Researcher: The feature of this site that catches my eye is a lysine on the target, close to the end of a helix, with a leucine right beside it: a positive charge next to a greasy patch. The target is a HEPN domain-containing protein, possibly one domain of it, and the binder is a nanobody. Here are the two sequences, numbered straight along each chain.

Target: MRTRDVDIHKAVDYLKRAEECKNAMYRSCDEREWNASVINAVHCAIAAADAFCIWKLGIRHAGERHEDAVRLFSQTAPEDDSIRKASKHLMELLNIKSESEYGENLMKEKNAILATKHAERLFDFVQNKILK

Starting nanobody: QVQLQESGGGLVQAGGSLRLSCAASGRIDDRYLMAWFRQTPGKEREFVAAINWGNGATLYADSVKGRLTISRGNAKNTVSLQMNVLKPDDTAVYYCAAALLGRLHNPAYWGQGTQVTVSS

Here is the predicted structure of the unmutated complex.
């Protein structure tokens, strides 16, 4: 898997990016813009996962494979059962990433609600670990 | 200044196990990753595994995941690499390294290396 060294001080910058995406996710969902809401949920998740990996190891995922990104995230705390749930949230959002950005079909309300739930839980996990 | 000393290398049959150890003299604190790299002749040194000294987070190269385990050793200021189900492709000089967080691929300190040879 491909990784990139990142100064640990940048973890809070990635967390801020994740939070901005989360806020856009909520606004899009409130406006019934389901595609935009899902896209922002995915971007929130990616930025949050990056923040966590930077905070734990000083690295982030730099490859193209979703399975590798989830593997990197879950390795950061292999003994912590809560990371298993967070990793599932990340996996769910990454699995819909291609469909949400390039797919032939529009996202529906159900997709946006589910994506919001996953993004919230992943973001909360990461924020609580970094900021306490 | 930190000095790193590897031990535990040797000759082993395919499918066998070895445990490498690395002792650090000097100050290693929670700003560091402790890591193992390996190198075969004619190739660049490659990452194997790392552990965050402060929080215990681990990272493994894809080629070794599930077979190799990095951990803090039993002795003070040591890191271990448990190597199971060894393959001839694992034959290399194994180097212990200490890298600041954010600098895993440019470690500050290196050991002298220990040879691991896996016979078929």

What holds the two together at the outset?

Modeller: One caution first: nothing here has been measured at the bench, so every structure and every outcome is a computed prediction. In the starting model, that lysine is K56 of the target and the leucine is L57. The binder's CDR2 covers them. Its N52 side chain hydrogen-bonds to the K56 backbone, N55 rests against K56, A57 touches K56, L57 and T76, and L59 meets the target's I59. In CDR3, binder L101 sits against L57, while the backbones of L104 and H105 hydrogen-bond to the target's D5. In the framework, binder D62 pairs with the target's R71 and also contacts M1.

Researcher: Start with CDR2. Round one is A57I+L59F, two larger nonpolar side chains. What does that do to the strength of the complex?

Modeller: It is predicted to weaken it greatly. A57 had touched K56, L57 and T76, and L59 had met I59, all on the target. With both changes in place, the model no longer settles on a dependable arrangement, so no new contacts can be read. The added bulk may not fit, but the two changes came together and neither can be blamed alone. The running best is still the starting design.

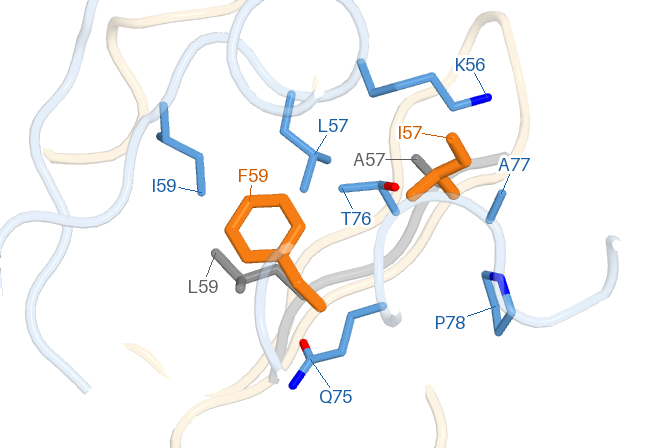
A57I+L59F with the old side chains in gray, the new ones in orange, and target residues including K56, L57, I59 and T76 in blue. Here and below, any dashes link polar atoms that lie close in one sampled model; the text goes by what most predictions agree on, which may be fewer bonds.

Researcher: Next, N52D, a single change in CDR2. Should I expect it to leave binding to the target intact, or change it?

Modeller: Change it, much for the worse, by the prediction. N52 uses its side chain to hydrogen-bond to the backbone of K56. Aspartate is nearly the same size but carries a negative charge in place of the neutral amide, and the model finds no reliable placement for the complex. My inference is that the amide suits that backbone contact better than the acid does, even with a lysine so near. The starting design stays in front.

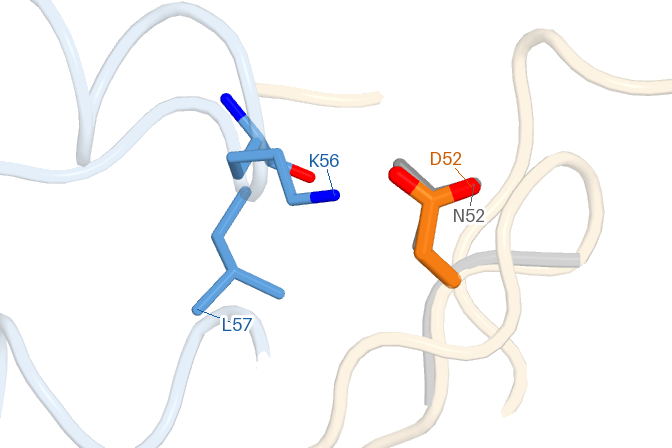
N52D beside K56 and L57 of the target.

Researcher: Then N52S+A57M, which shortens one CDR2 side chain and lengthens another. Say what it does to the interaction with the target.

Modeller: It is expected to loosen the interaction severely. The old N52 bond to the K56 backbone and the old A57 contacts with K56, L57 and T76 can't be traced in the new model, which has no trustworthy pose. Serine, being shorter, may fail to reach the K56 backbone, but A57M arrives in the same round, so the blame can't be divided. The start is kept.

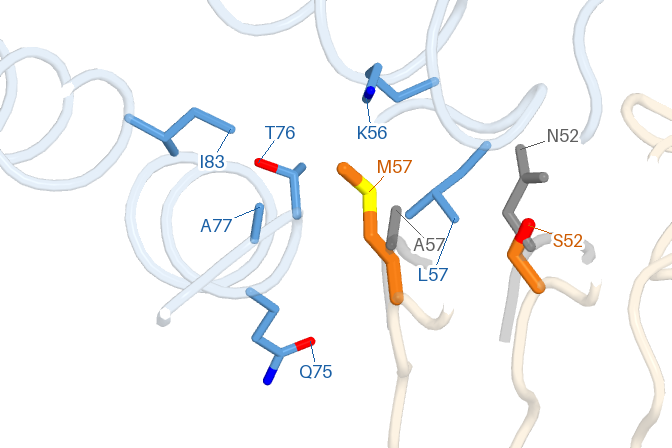
N52S+A57M near target residues including K56, L57, Q75 and T76.

Researcher: Over to CDR3 and L104F, which swaps a leucine for an aromatic ring. Would you expect it to help this binder engage the target?

Modeller: No, engagement seems unaffected in the prediction. The hydrogen bond from the backbone of residue 104 to the target's D5 survives, as a bond made by the backbone can when the side chain changes. The phenylalanine also gains contact with the target's I59, a reasonable nonpolar match, yet that doesn't lift the design. The change isn't carried forward.

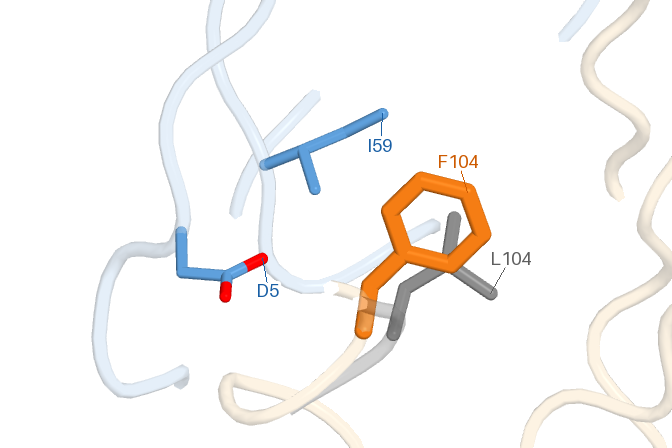
L104F with D5 and I59 of the target.

Researcher: Two positions back is a glycine. With respect to the target, does the G102R variant bind more tightly than the running best?

Modeller: No; binding is predicted to be far weaker. G102 only grazes the target's D5, V6, L57 and G58. Arginine could in principle have been drawn to the acidic D5, but the model gives no dependable pose in which to see that. The likeliest reason is size: a long side chain now stands where there was none. The starting design remains the running best.

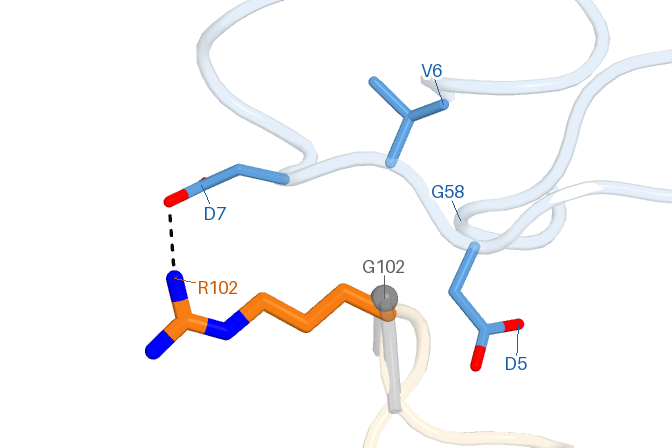
G102R near D5, V6, D7 and G58 of the target.

Researcher: If charge were the trouble, a nonpolar side chain might fare differently. What does G102L do to the strength of the complex?

Modeller: It too is predicted to weaken it greatly. The glycine's light contacts with D5, V6, L57 and G58 give way to a model with no settled interface. Leucine is uncharged, so charge alone can't account for both results; bulk at this position remains the simpler inference. Nothing is carried forward.

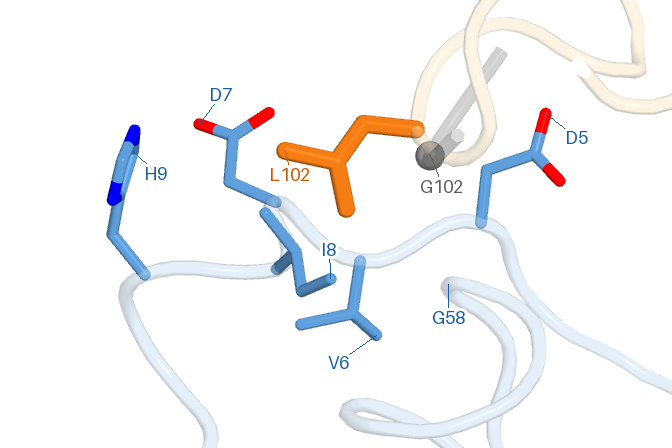
G102L near target residues including D5, V6, I8 and G58.

Researcher: Now L59W+G102L, which keeps that leucine and adds a tryptophan in CDR2. Should I expect it to leave binding to the target intact, or change it?

Modeller: Change it, and by the prediction much for the worse. L59 had rested against the target's I59, and G102 had lightly met D5, V6, L57 and G58; neither set can be followed into the variant, whose pose is unreliable. G102L does this much harm alone, so the round says little about L59W. The start is still the one to beat.

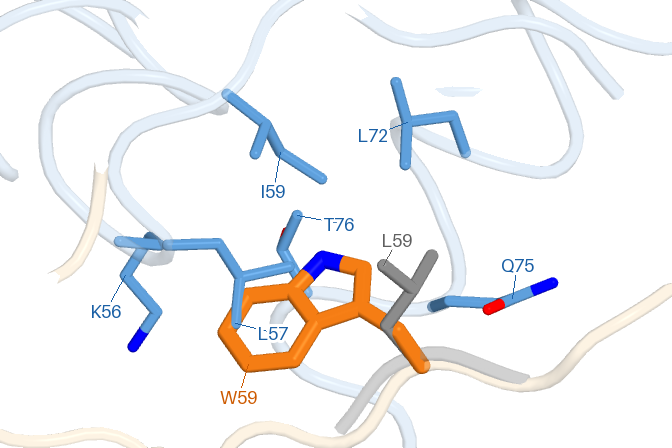
L59W, from the L59W+G102L round, near target residues including L57, I59, Q75 and T76.

Researcher: Back in CDR2, N55Q+T58V lengthens one polar side chain and makes another nonpolar. Say what it does to the interaction with the target.

Modeller: It is predicted to tighten the interaction, a plain improvement. N55 had only rested against K56; Q55 keeps that contact and adds a hydrogen bond to the lysine, perhaps because it is longer. T58 had made slight contact with L57, Q75 and T76, whereas V58 sits against Q75 and forms a backbone-to-backbone hydrogen bond with it. Binder L33 also gains contact with L57. The two changes can't be credited separately, but both are carried forward, and this is the new running best.

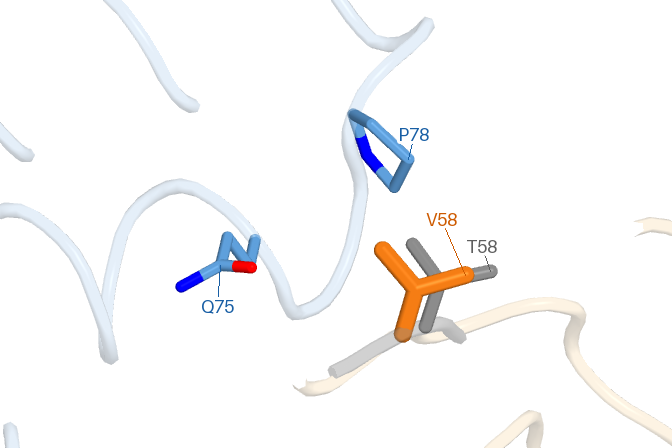
T58V, from the N55Q+T58V round, beside Q75 and P78 of the target.

Researcher: On that background, N52W puts a large aromatic side chain where the asparagine was. Would you expect it to help this binder engage the target?

Modeller: Yes, it should help, again by a plain margin in the prediction. N52 had hydrogen-bonded to the K56 backbone; W52 bonds to the L57 backbone instead and lies against L57 and I59. A broad aromatic surface plausibly suits those two nonpolar residues. The neighbours adjust: Q55 trades its bond with the K56 side chain for one to the K56 backbone and touches L57, A57 moves its contact from T76 to Q75, and L33 lets go of L57. N52W joins the running best.

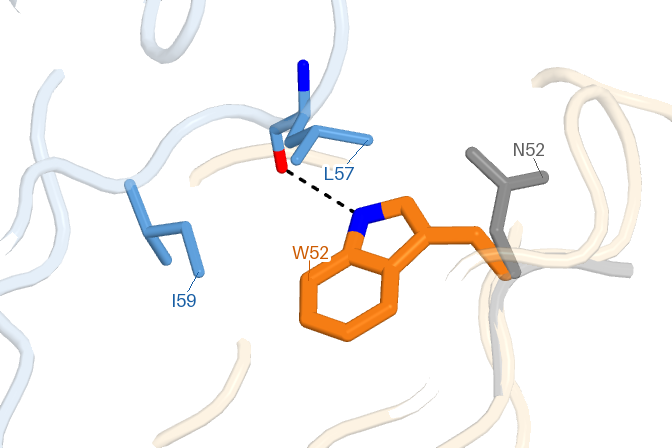
N52W with L57 and I59 of the target.

Researcher: CDR3 again, with G102S+R103H. With respect to the target, does this variant bind more tightly than the running best?

Modeller: No; binding is predicted to be far weaker. G102 had brushed D5, V6, L57 and G58, and R103 had brushed D5. The variant has no pose worth reading, so its contacts can't explain the loss. Even serine's small side chain may be too much at 102, but R103H changed as well, and this round can't separate them. The running best is unchanged.

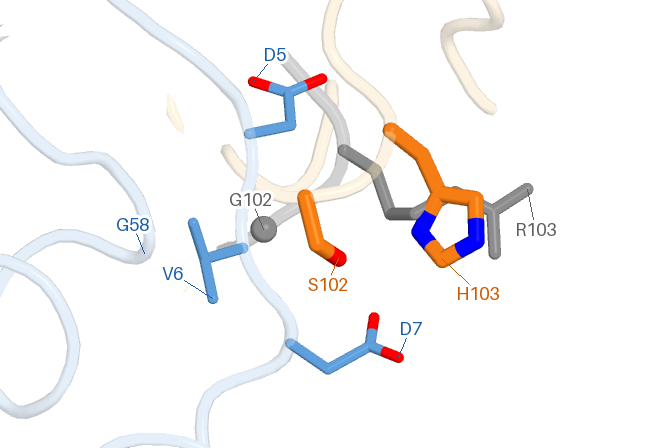
G102S+R103H near D5, V6, D7 and G58 of the target.

Researcher: R31Y is in CDR1, away from all that. What does it do to the strength of the complex?

Modeller: It is predicted to weaken it greatly. The contacts don't say why: R31 has no lasting contact with the target, and the variant yields no firm pose. The change removes a positive charge and adds an aromatic ring, but tying the loss to either would be a guess. The arginine stays.

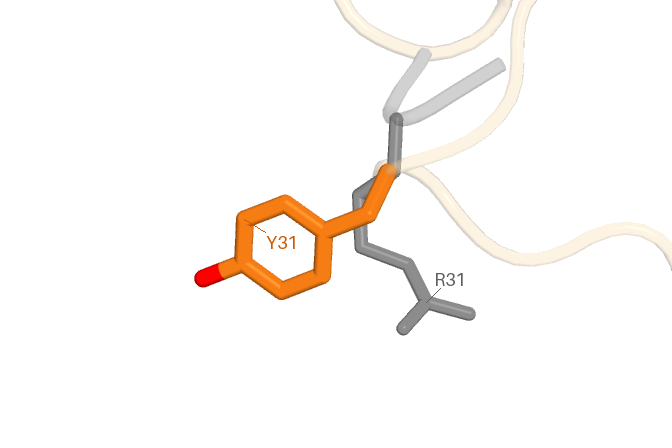
R31Y, with no target residue close enough to be drawn.

Researcher: Next is G102S+A108E, both in CDR3. Should I expect it to leave binding to the target intact, or change it?

Modeller: Change it, much for the worse, in the prediction. G102 has its light contacts with D5, V6, L57 and G58, while A108 has no steady partner on the target. The model again can't place the complex with confidence. A108E brings in a negative charge as well as bulk, so G102S can't be held solely responsible. Neither change is kept.

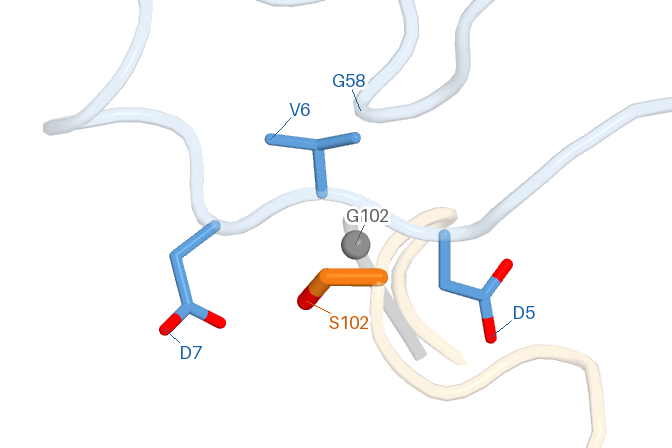
G102S, from the G102S+A108E round, near D5, V6, D7 and G58 of the target.

Researcher: And R31Y+G102S, which joins the CDR1 change to the serine? Say what it does to the interaction with the target.

Modeller: It is expected to loosen it severely. R31 had no steady contact to lose, G102 had only its faint ones, and no reliable interface replaces them. R31Y is already this damaging alone, so the round can't show what the serine adds. The running best holds its place.

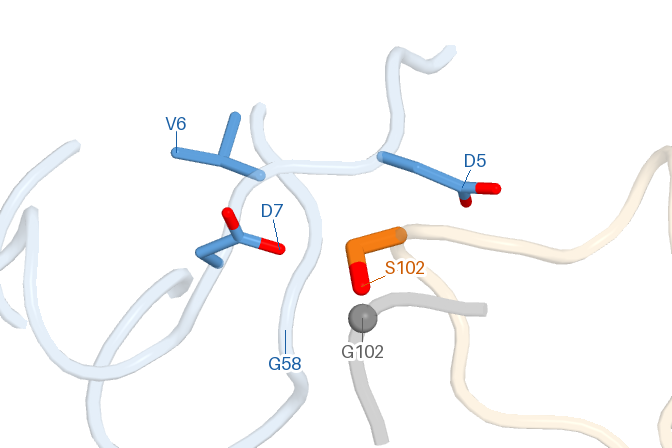
G102S, from the R31Y+G102S round, near D5, V6, D7 and G58 of the target.

Researcher: That leaves R103H untested without a partner. Would you expect it to help this binder engage the target?

Modeller: No, engagement seems unaffected in the prediction. R103 only skims D5, and H103 skims D5 and D7, so little contact is at stake either way. It also suggests that R103H wasn't the main trouble when paired with G102S, though the two could still interact. The arginine is retained.

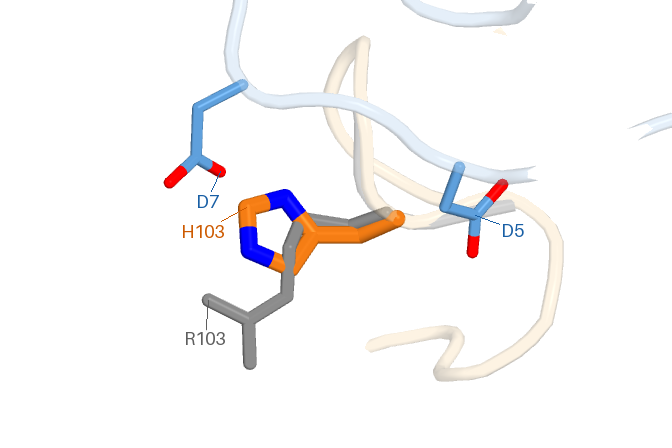
R103H near D5 and D7 of the target.

Researcher: Last, A57D places an acid in the middle of CDR2. With respect to the target, does it bind more tightly than the running best?

Modeller: No; binding is predicted to be far weaker. A57 had rested against Q75. D57 forms a salt bridge with the target's R27, but the whole pose shifts, and W52 loses its backbone bond to L57 and its contacts with L57 and I59. The new charge pair probably doesn't repay that loss. The change is dropped.

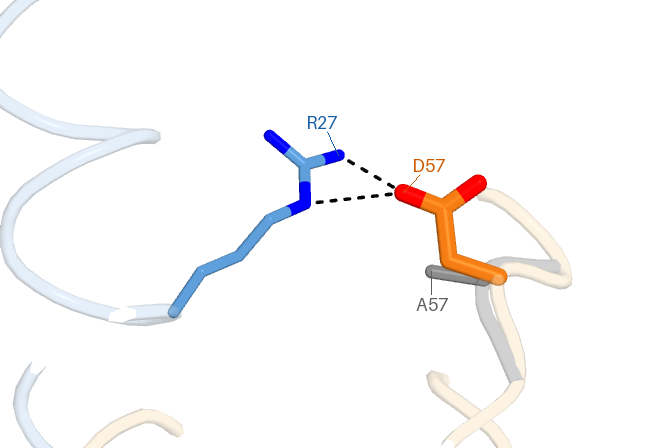
A57D with R27 of the target.

Researcher: So which design finishes in front?

Modeller: The one carrying N52W+N55Q+T58V, predicted to be far better than the start, with moderate confidence in its interface.

Final nanobody: QVQLQESGGGLVQAGGSLRLSCAASGRIDDRYLMAWFRQTPGKEREFVAAIWWGQGAVLYADSVKGRLTISRGNAKNTVSLQMNVLKPDDTAVYYCAAALLGRLHNPAYWGQGTQVTVSS

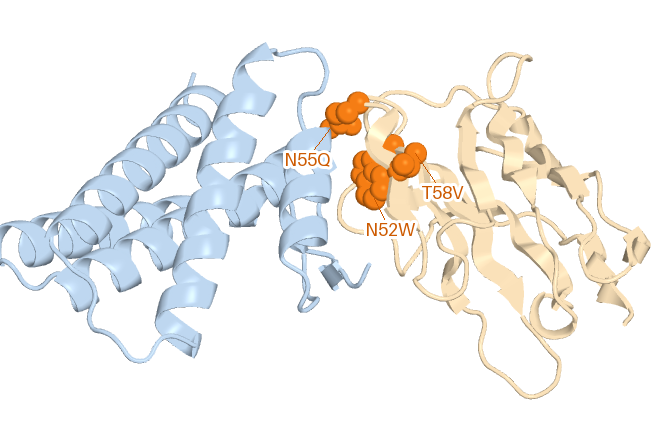
The whole final complex, target in pale blue and binder in pale orange, with the changed side chains as orange spheres.

Researcher: What does this target want from a binder?

Modeller: The predictions favor a CDR2 that covers K56, L57, I59 and Q75. At 52, they favor a broad aromatic that can also bond to the backbone; aspartate fails there, and serine fails alongside A57M. At 55 and 58, glutamine and valine do well as a pair, their shares unknown. At 57, keep the small alanine: aspartate fails alone, while isoleucine and methionine fail only in company. At 59, keep leucine, since its aromatic replacements were never tested alone.

In CDR3, keep G102. Arginine and leucine each fail there, and serine fails in every pairing, though never tested by itself. The backbones of L104 and H105 hold D5, and the side chain at 104 can change without evident cost. Position 103 tolerates histidine. Keep R31 too, although the contacts don't explain its importance. Above all, avoid bulk at 102 and a new acid at 52 or 57, even with positive charges nearby.